# Fitting an antibody to fatty-acyl-CoA synthase

The surface this antibody covers is a patchwork of helix, strand and loop, where acidic side chains and arginines lie among nonpolar and aromatic ones. It belongs to a fatty-acyl-CoA synthase from the Terrabacteria group, and the sequence here may be just one domain of the enzyme.

The target: MIITGGENVYSPEVERVLAEHPDVADVAVIGVPDDRWGESVKAVVQPVDGHSLDPDDLVAYARRRLAGYKVPRSIDVVAEMPRNATGKILKKVLRHPYWPDRAI

The starting antibody Fv: VH: QVQLVQSGAEVKKPGASVKVSCKASGYTFLSHSIHWVRQAPGQGLEWMGRIKVNRGETKYAPRLQDRVTMTRDTSTSTVYMELSSLRSEDTAVYYCARLSTLPALEHYWGQGTTVTVSS VL: DVVMTQSPLSLPVTLGQPASISCKSSQSLQEDRFYTVLNWFQQRPGQSPRRLIYEAFLRASGVPDRFSGSGSGTDFTLKISRVEAEDVGVYYCMQYLEYPYTFGQGTRLEIK

Structure prediction before any mutation:
Amino acid sequence: MIITGGENVYSPEVERVLAEHPDVADVAVIGVPDDRWGESVKAVVQPVDGHSLDPDDLVAYARRRLAGYKVPRSIDVVAEMPRNATGKILKKVLRHPYWPDRAI
Amino acid sequence: QVQLVQSGAEVKKPGASVKVSCKASGYTFLSHSIHWVRQAPGQGLEWMGRIKVNRGETKYAPRLQDRVTMTRDTSTSTVYMELSSLRSEDTAVYYCARLSTLPALEHYWGQGTTVTVSS
Amino acid sequence: DVVMTQSPLSLPVTLGQPASISCKSSQSLQEDRFYTVLNWFQQRPGQSPRRLIYEAFLRASGVPDRFSGSGSGTDFTLKISRVEAEDVGVYYCMQYLEYPYTFGQGTRLEIK
């Protein structure tokens, strides 16, 4: 669960909405540190093969479908999602660059 | 590093057209929009329009929509802005810019292209 | 179109003193407390514009902390706590609520 500006954001809700976008093959939603909001919502997206994804288009898509505090404030576009042997997205790997002083 | 490099200065007569180029580098060209903003001598900034590079979709300022055309060439990572039926009021510096509504994405501006319309 | 009105249009300031620039919009730029669609730009003499402030409040990368933004709804302010010689230029607010994007008229800051 992500807490942004005192509001609770359930990442699966945001992921479900973004995954419906025709240029999105896969998505993971994480919280990252934010000086104003405590945490902000970040989407890590893998485009459909052969498609290009404009982050501003994806935000506009989300804004029409989600309350404002749930809309990603940043988007990372990746070629491949990090996964474990069972195919589960490794959100720990995605979060690590943004939370460097976290114990394990 | 992101760069937007524009074509050189142009001098035109009234009624002619001008086509300014903006070559992008240092980022994924197809994943961003390019905006055009102009500034007449001693005046403020005026947004002219933008092109979404991936599909070529455009949006133009209503004051200019009958005279402006924006295109792109994905093979050269270049955006073009063409303004037709030039008037003396079109004398300005023309900027291309990568603008974004996302807080975390930085803005980048071209160096500007001076277009002078004189008889 | 959303009309953006700046005041003052000319702002002579003594070095080291504060400066304040007002920007008013014809419509609210704040759909909720999380989304304020106002940029402030600086244009130094002979240069392209650069973004100083986004979302009305947040400094862009590399912008000194003497610059701050405030406001809500339709009324916004850019402040410079202590003006330096390098701050000479023209300052613009811009709304990105809807197309066409529109700028204020500009405020020319000069050292007197």
């Amino acid at each position: 669960m992500i807490i942004t500006g005192g509001e609770n954001v359930y990442s699966p809700e945001v992921e479900r909405v973004l995954a419906e976008h025709p240029d999105v093959a896969d998505v993971a939603v994480i919280g990252v540190p934010d000086d104003r909001w405590g945490e902000s919502v970040k989407a890590v997206v893998q485009p459909v093969d052969g498609h290009s994804l404009d982050p501003d288009d994806l935000v506009a898509y989300a804004r029409r479908r989600l309350a404002g505090y749930k809309v990603p404030r940043s988007i990372d576009v990746v070629a491949e999602m990090p996964r474990n042997a069972t195919g589960k997205i490794l959100k720990k790997v995605l979060r690590h660059p943004y939370w460097p002083d976290r114990a394990i | 590093q992101v760069q937007l490099v524009q074509s050189g200065a142009e001098v035109k007569k009234p009624g002619a057209s001008v086509k300014v180029s903006c070559k992008a580098s240092g980022y994924t060209f197809l994943s961003h929009s390019i905006h055009w903003v102009r500034q007449a001598p001693g005046q403020g900034l005026e947004w002219m329009g933008r092109i979404k590079v991936n599909r070529g979709e455009t949006k133009y300022a209503p004051r200019l929509q009958d005279r402006v055309t924006m295109t792109r060439d994905t093979s050269t990572s270049t955006v073009y802005m063409e303004l037709s039926s030039l008037r003396s009021e079109d004398t300005a510096v023309y900027y291309c810019a990568r603008l974004s509504t996302l807080p975390a994405l930085e803005h980048y501006w071209g160096q500007g292209t001076t277009v002078t319309v004189s008889s | 179109d959303v009309v953006m009105t700046q005041s003052p249009l000319s702002l002579p300031v003594t070095l080291g003193q504060p400066a304040s620039i007002s920007c008013k919009s014809s419509q609210s730029l704040q759909e909720d407390r999380f989304y304020t669609v106002l940029n402030w730009f600086q244009q130094r003499p002979g240069q392209s514009p650069r973004r100083l402030i986004y979302e009305a409040f947040l400094r862009a990368s590399g912008v000194p902390d003497r610059f701050s933004g405030s406001g809500s709804g339709t009324d916004f302010t850019l402040k410079i706590s202590r003006v330096e010689a390098e701050d000479v230029g023209v300052y613009y607010c811009m709304q990105y609520l809807e197309y066409p994007y529109t700028f204020g008229q500009g405020t020319r800051l000069e050292i007197k």

All structures and binding outcomes here are a model's predictions, not lab measurements. Antibody residues carry HC for the heavy chain or LC for the light chain, and the rest belong to the target. Numbering runs sequentially along each chain. Each step makes one or more swaps in the current lead, the best design so far, and is compared with it.

## The heavy chain around Pro55 and Asp56

What happens when HC R55N, HC T101R and LC D32N arrive together? HC Arg55 forms a salt bridge with Asp23, HC Thr101 hydrogen-bonds to Asp56 through both backbone and side chain, and LC Asp32 grazes Gly68.

The model finds this variant far less likely to bind and cannot place it reliably. Losing a salt bridge and a hydroxyl suited to Asp56 may both hurt, but the effects can't be separated.

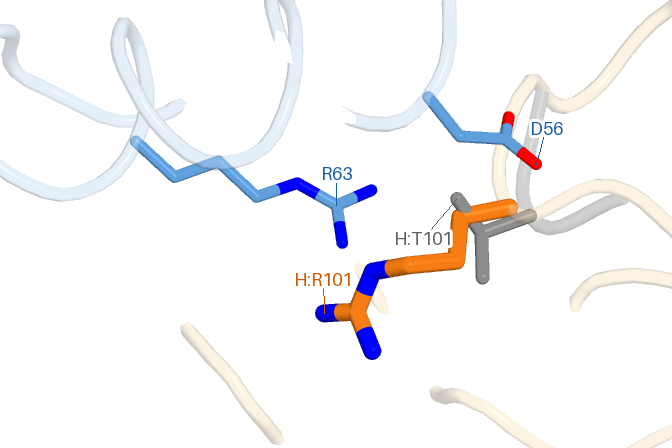
HC T101R near Asp56 and Arg63, with the old side chain in gray, the new one in orange and target residues in blue. Each close-up shows one of several predicted models, with close polar atoms joined by dashes; only those that persist from model to model count as bonds in the text.

How much does one methyl group matter in HC S31T? HC Ser31 hydrogen-bonds to the backbone of Leu53.

Predicted binding becomes less likely, and no dependable structure emerges. Threonine keeps the hydroxyl, so its branch may make that group harder to aim.

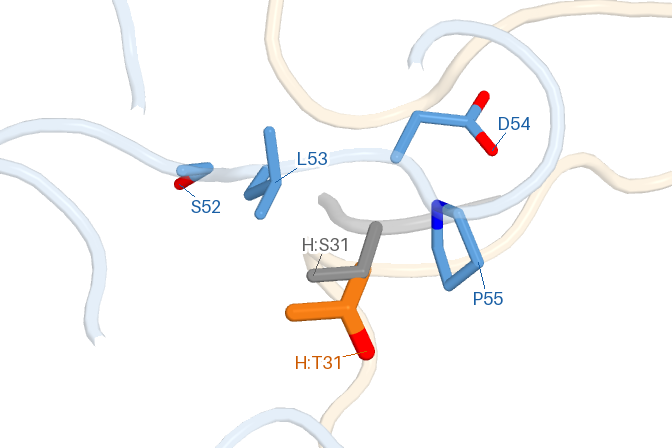
HC S31T beside Ser52, Leu53, Asp54 and Pro55.

How does CDR-H3 take HC S100N, HC L102M and HC P103D? HC Ser100 hydrogen-bonds to Asp56, HC Leu102 rests on Pro55 and Val59, and HC Pro103 lies against Arg73.

The trio is much less likely to bind, by the model, and its position is uncertain. Aspartate could in principle pair with Arg73, but removing proline while changing two neighbors may unsettle the loop.

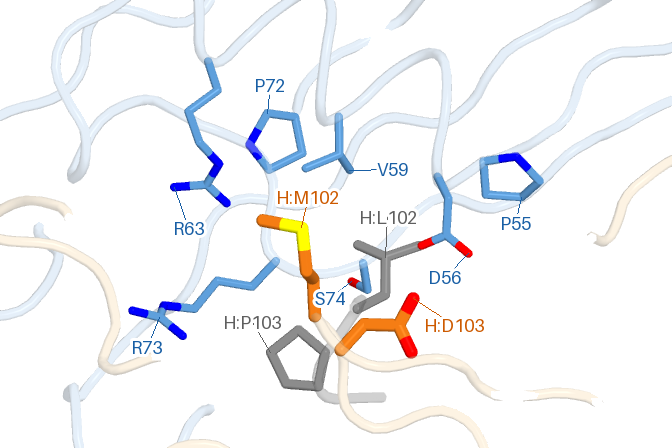
HC L102M and HC P103D, overlaid on the earlier pose, near Pro55, Val59 and Arg73.

What about new rings from HC L102H and LC Y35W? They replace the leucine on Pro55 and Val59 and a tyrosine that leans on Arg63.

Again the modelled chance of binding falls steeply, with no trustworthy pose. Polar histidine may suit the nonpolar patch poorly, though this step alone cannot assign blame.

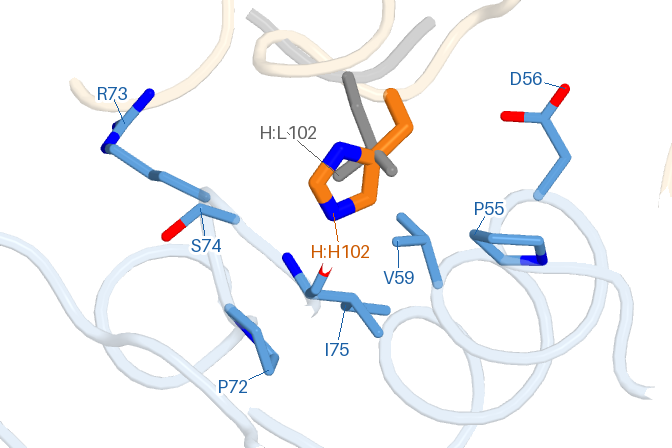
HC L102H near Pro55, Val59, Ser74 and Ile75.

And what does HC L102V alone do to the contact with Pro55 and Val59?

It makes the design more likely to bind, by the model, and this becomes the current lead. Valine keeps both partners and adds Ser74 and Ile75. HC His32 now meets Pro55, HC Asn54 hydrogen-bonds to Ser52, and HC Ala104 bonds backbone to backbone with Arg73. In exchange, HC Arg55 loses its salt bridge and HC Lys52 its packing against Asp57. The shorter nonpolar side chain probably lets the loop settle closer.

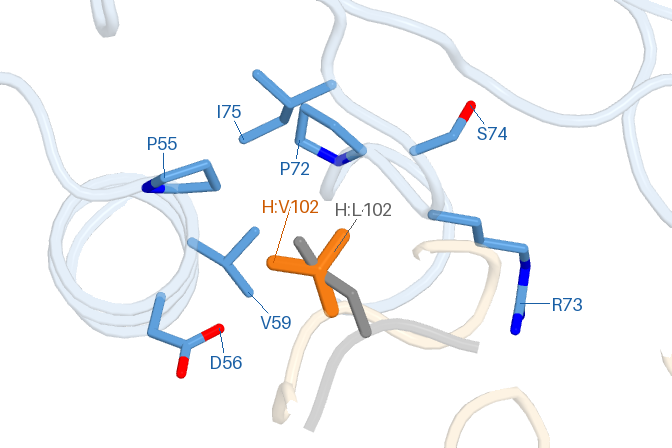
HC L102V among Pro55, Val59, Ser74 and Ile75.

Does HC L99T matter, given that HC Leu99 only brushes Asp56?

The model rates binding far less likely and gives no firm placement. So faint a contact doesn't explain that, but the leucine may support CDR-H3 from within the antibody.

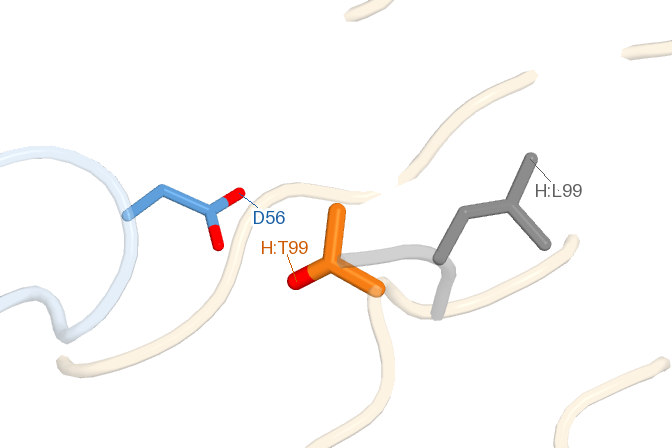
HC L99T, overlaid on the earlier pose, near Asp56.

## Around the target's arginines

What comes of LC Y35E, which puts an opposite charge where tyrosine lies against Arg63?

This variant is much less likely to bind in the prediction, even though the glutamate does form a salt bridge with Arg63. An exposed charge pair apparently cannot replace a broad aromatic face here.

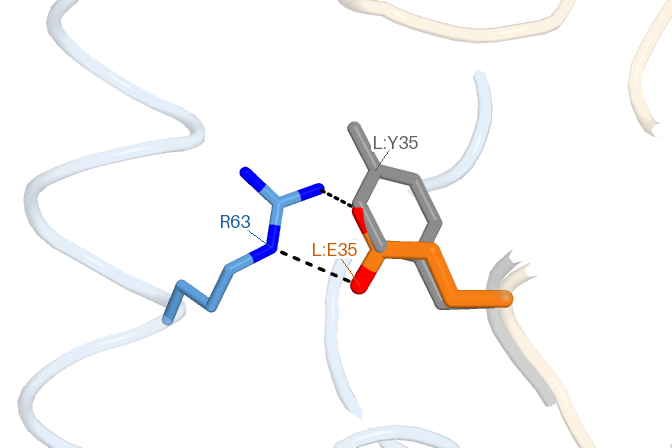
LC Y35E next to Arg63.

What does a hydroxyl do in LC F34Y? LC Phe34 nestles against Glu7, Trp37 and Tyr69, and its backbone hydrogen-bonds to Arg73.

The model sees about the same chance of binding, so phenylalanine stays. Tyrosine hydrogen-bonds to Glu7 and keeps the other contacts, while LC Glu31 gains a salt bridge with Arg63. The new bonds may only repay the cost of taking polar groups out of water.

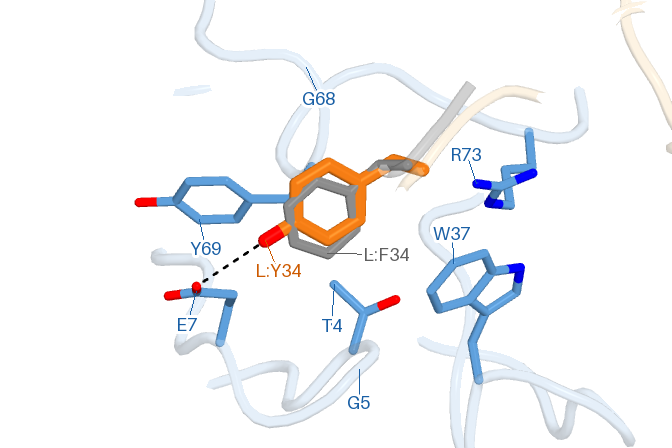
LC F34Y among Glu7, Trp37, Tyr69 and Arg73.

How does HC A104G fare, when HC Ala104 holds Arg73 through its backbone?

By the model, the glycine version is less likely to bind. The backbone bond survives and contacts even appear elsewhere, with Asp56, Asp57 and Arg63, so the contacts don't explain the drop. Glycine may leave the loop too flexible.

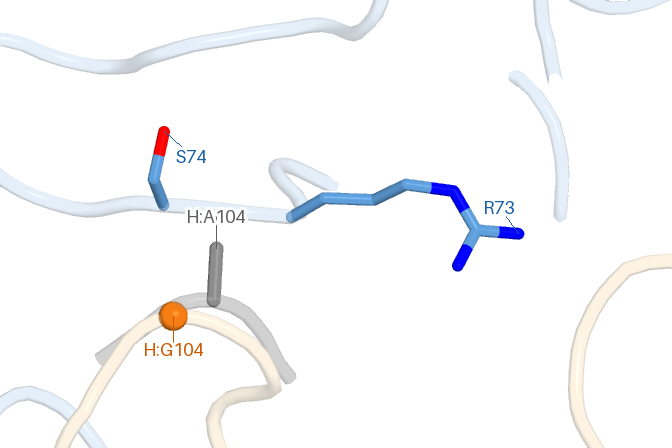
HC A104G beside Arg73 and Ser74.

Does LC F57Y change anything for the ring that rests on Arg36?

Predicted binding is essentially unchanged, and the swap is not kept. Tyrosine rests on Arg36 too, and the salt bridge from LC Glu31 to Arg63 shows up again. The ring seems to be the working part.

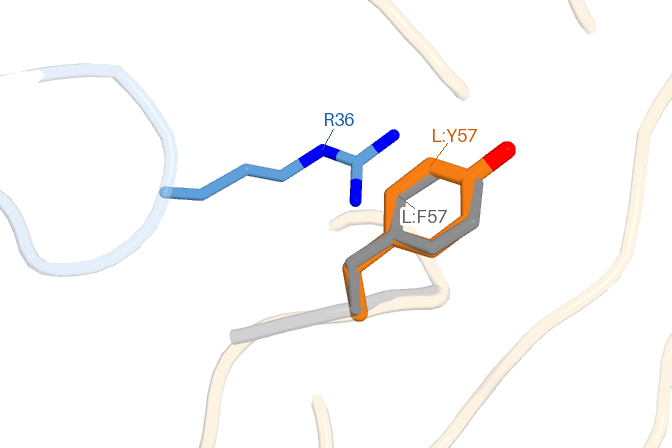
LC F57Y against Arg36.

## The heavy chain at Leu53 and Arg73

What if HC S31N puts an amide where serine hydrogen-bonds to the Leu53 backbone?

The model judges this design more likely to bind, making it the current lead. Asparagine keeps the hydrogen bond and also presses against Leu53. It branches farther from the backbone than threonine does, which may let it add contact without crowding.

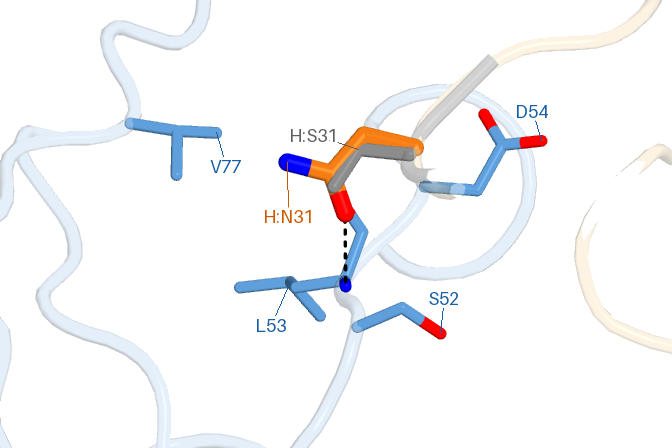
HC S31N near Ser52, Leu53, Asp54 and Val77.

What follows from pairing HC N31S with HC P103Y? The asparagine holds Leu53, and the proline lies against Arg73.

Binding becomes far less likely in the model. Serine keeps only its hydrogen bond. Tyrosine bonds to Asp34 and Ser40 and touches Arg73 and Ser74, but HC Ala104 loses its bond to Arg73, HC His32 leaves Pro55, and LC Arg59 loses a salt bridge with Asp35. Serine alone made a smaller difference, so replacing proline probably adds to the damage by reshaping the loop.

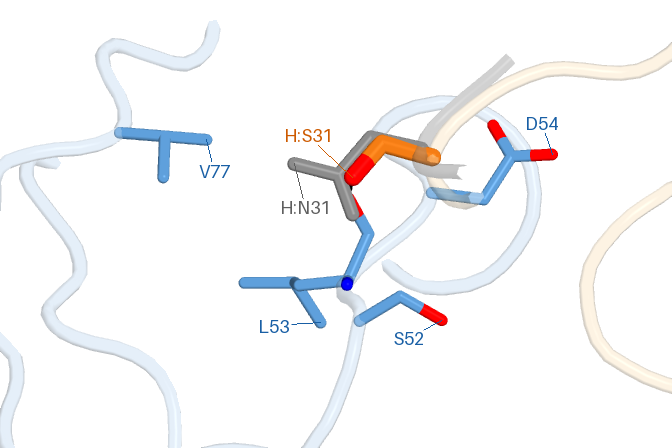
HC N31S near Ser52, Leu53, Asp54 and Val77.

## The Gly68 to Arg73 stretch and its surroundings

How do LC Y35W and LC L58D behave together? LC Tyr35 leans on Arg63, while LC Leu58 touches Asp34, Asp35 and Arg36.

The result is more likely to bind, by the model, and both swaps join the current lead. Tryptophan spreads across Arg63, Gly68, Val71 and Arg73 and hydrogen-bonds to the Gly68 backbone. Aspartate forms a salt bridge with Arg36, while the one from LC Arg59 to Asp35 disappears. Either swap could drive the gain, but tryptophan's fit here suggests that HC His102 was the trouble in its earlier pairing.

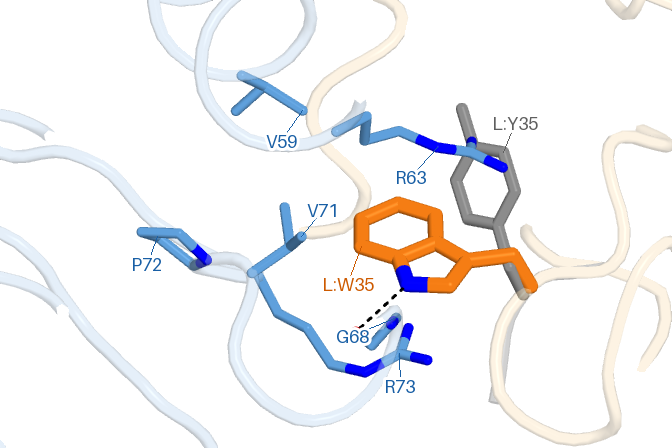
LC Y35W among Arg63, Gly68, Val71 and Arg73.

Where do HC V102L, LC F34Y and LC W35Y take the design? The valine touches Pro55, Val59 and Ser74 and bonds to Asp56 through its backbone. The phenylalanine sits against Glu7, Trp37 and Tyr69, and the tryptophan reaches from Arg63 to Arg73.

They leave it much less likely to bind, according to the model. Leucine still covers the nonpolar patch, LC Tyr34 bonds to Glu7, and LC Tyr35 bonds to the Val71 backbone but misses Arg73. The HC His32, HC Asn54 and HC Ala104 contacts that arrived with valine all vanish. That fits leucine shifting the heavy chain, though losing tryptophan may also count.

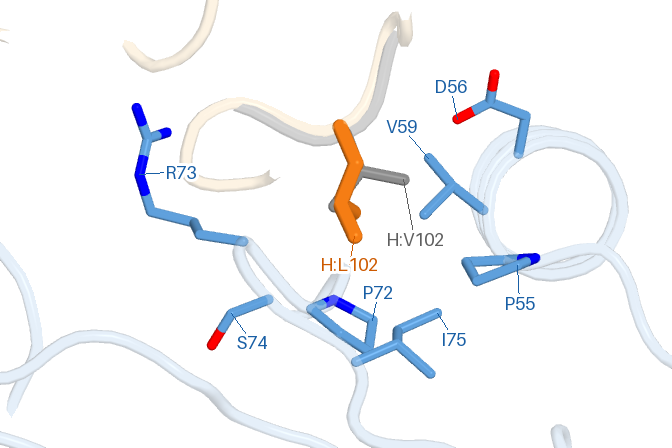
HC V102L among Pro55, Val59, Ser74 and Ile75.

What is the effect of HC V53P, HC L105I and LC V37F? HC Val53 has no lasting contact with the target, HC Leu105 rests on Pro55, and LC Val37 just skims Arg63.

The model finds binding more likely, and all three are carried forward. Proline makes no steady contact either, isoleucine stays on Pro55, and phenylalanine lies against Arg63. LC Trp35 gains Pro72, while HC Val102 lets go of Ser74 and LC Glu31 loses its salt bridge with Arg63. A ring against arginine or a stiffer CDR-H2 could each help, but neither is tested alone.

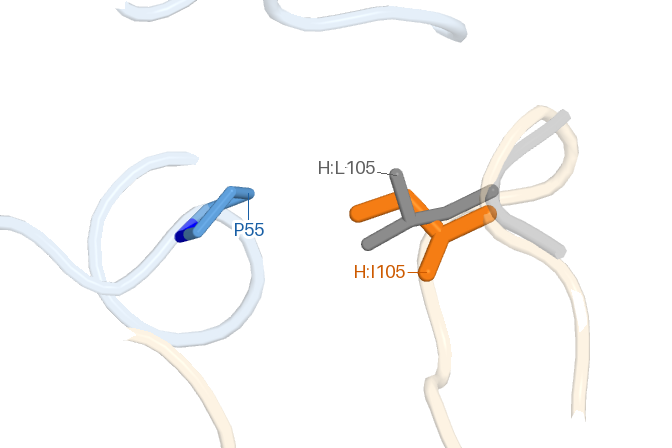
HC L105I beside Pro55.

## The interface as a whole

That design ranks highest in the series and is far more likely to bind than the start, by the model. It carries HC S31N, V53P, L102V and L105I, along with LC Y35W, V37F and L58D.

Its sequence: VH: QVQLVQSGAEVKKPGASVKVSCKASGYTFLNHSIHWVRQAPGQGLEWMGRIKPNRGETKYAPRLQDRVTMTRDTSTSTVYMELSSLRSEDTAVYYCARLSTVPAIEHYWGQGTTVTVSS VL: DVVMTQSPLSLPVTLGQPASISCKSSQSLQEDRFWTFLNWFQQRPGQSPRRLIYEAFDRASGVPDRFSGSGSGTDFTLKISRVEAEDVGVYYCMQYLEYPYTFGQGTRLEIK

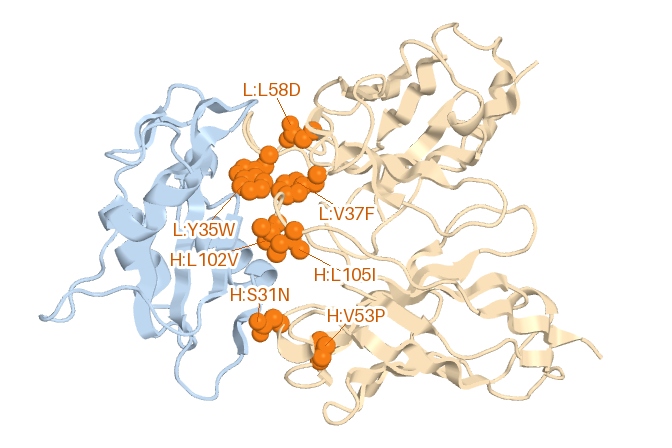
The final complex, with the target in pale blue, the antibody in pale orange and side chains that differ from the start as orange spheres.

On the heavy chain, the predictions favor a compact, nonpolar valine at HC 102 against Pro55 and Val59, and asparagine at HC 31 along Leu53. They favor keeping HC Ser100 and HC Thr101 to hydrogen-bond with Asp56, and HC Pro103 against Arg73, though these are varied only alongside other swaps. HC Leu99 and HC Ala104 appear to hold the loop in shape.

On the light chain, they favor aromatic faces: phenylalanine or tyrosine at LC 34 by Trp37 and Tyr69, and either ring at LC 57 against Arg36. With credit shared among swaps, they also favor tryptophan at LC 35 across Gly68 to Arg73, phenylalanine at LC 37 against Arg63, and aspartate at LC 58 facing Arg36.

They argue against threonine at HC 31 or HC 99, glycine at HC 104, side chains larger than valine at HC 102, and trading the ring at LC 35 for glutamate, even when that buys a salt bridge.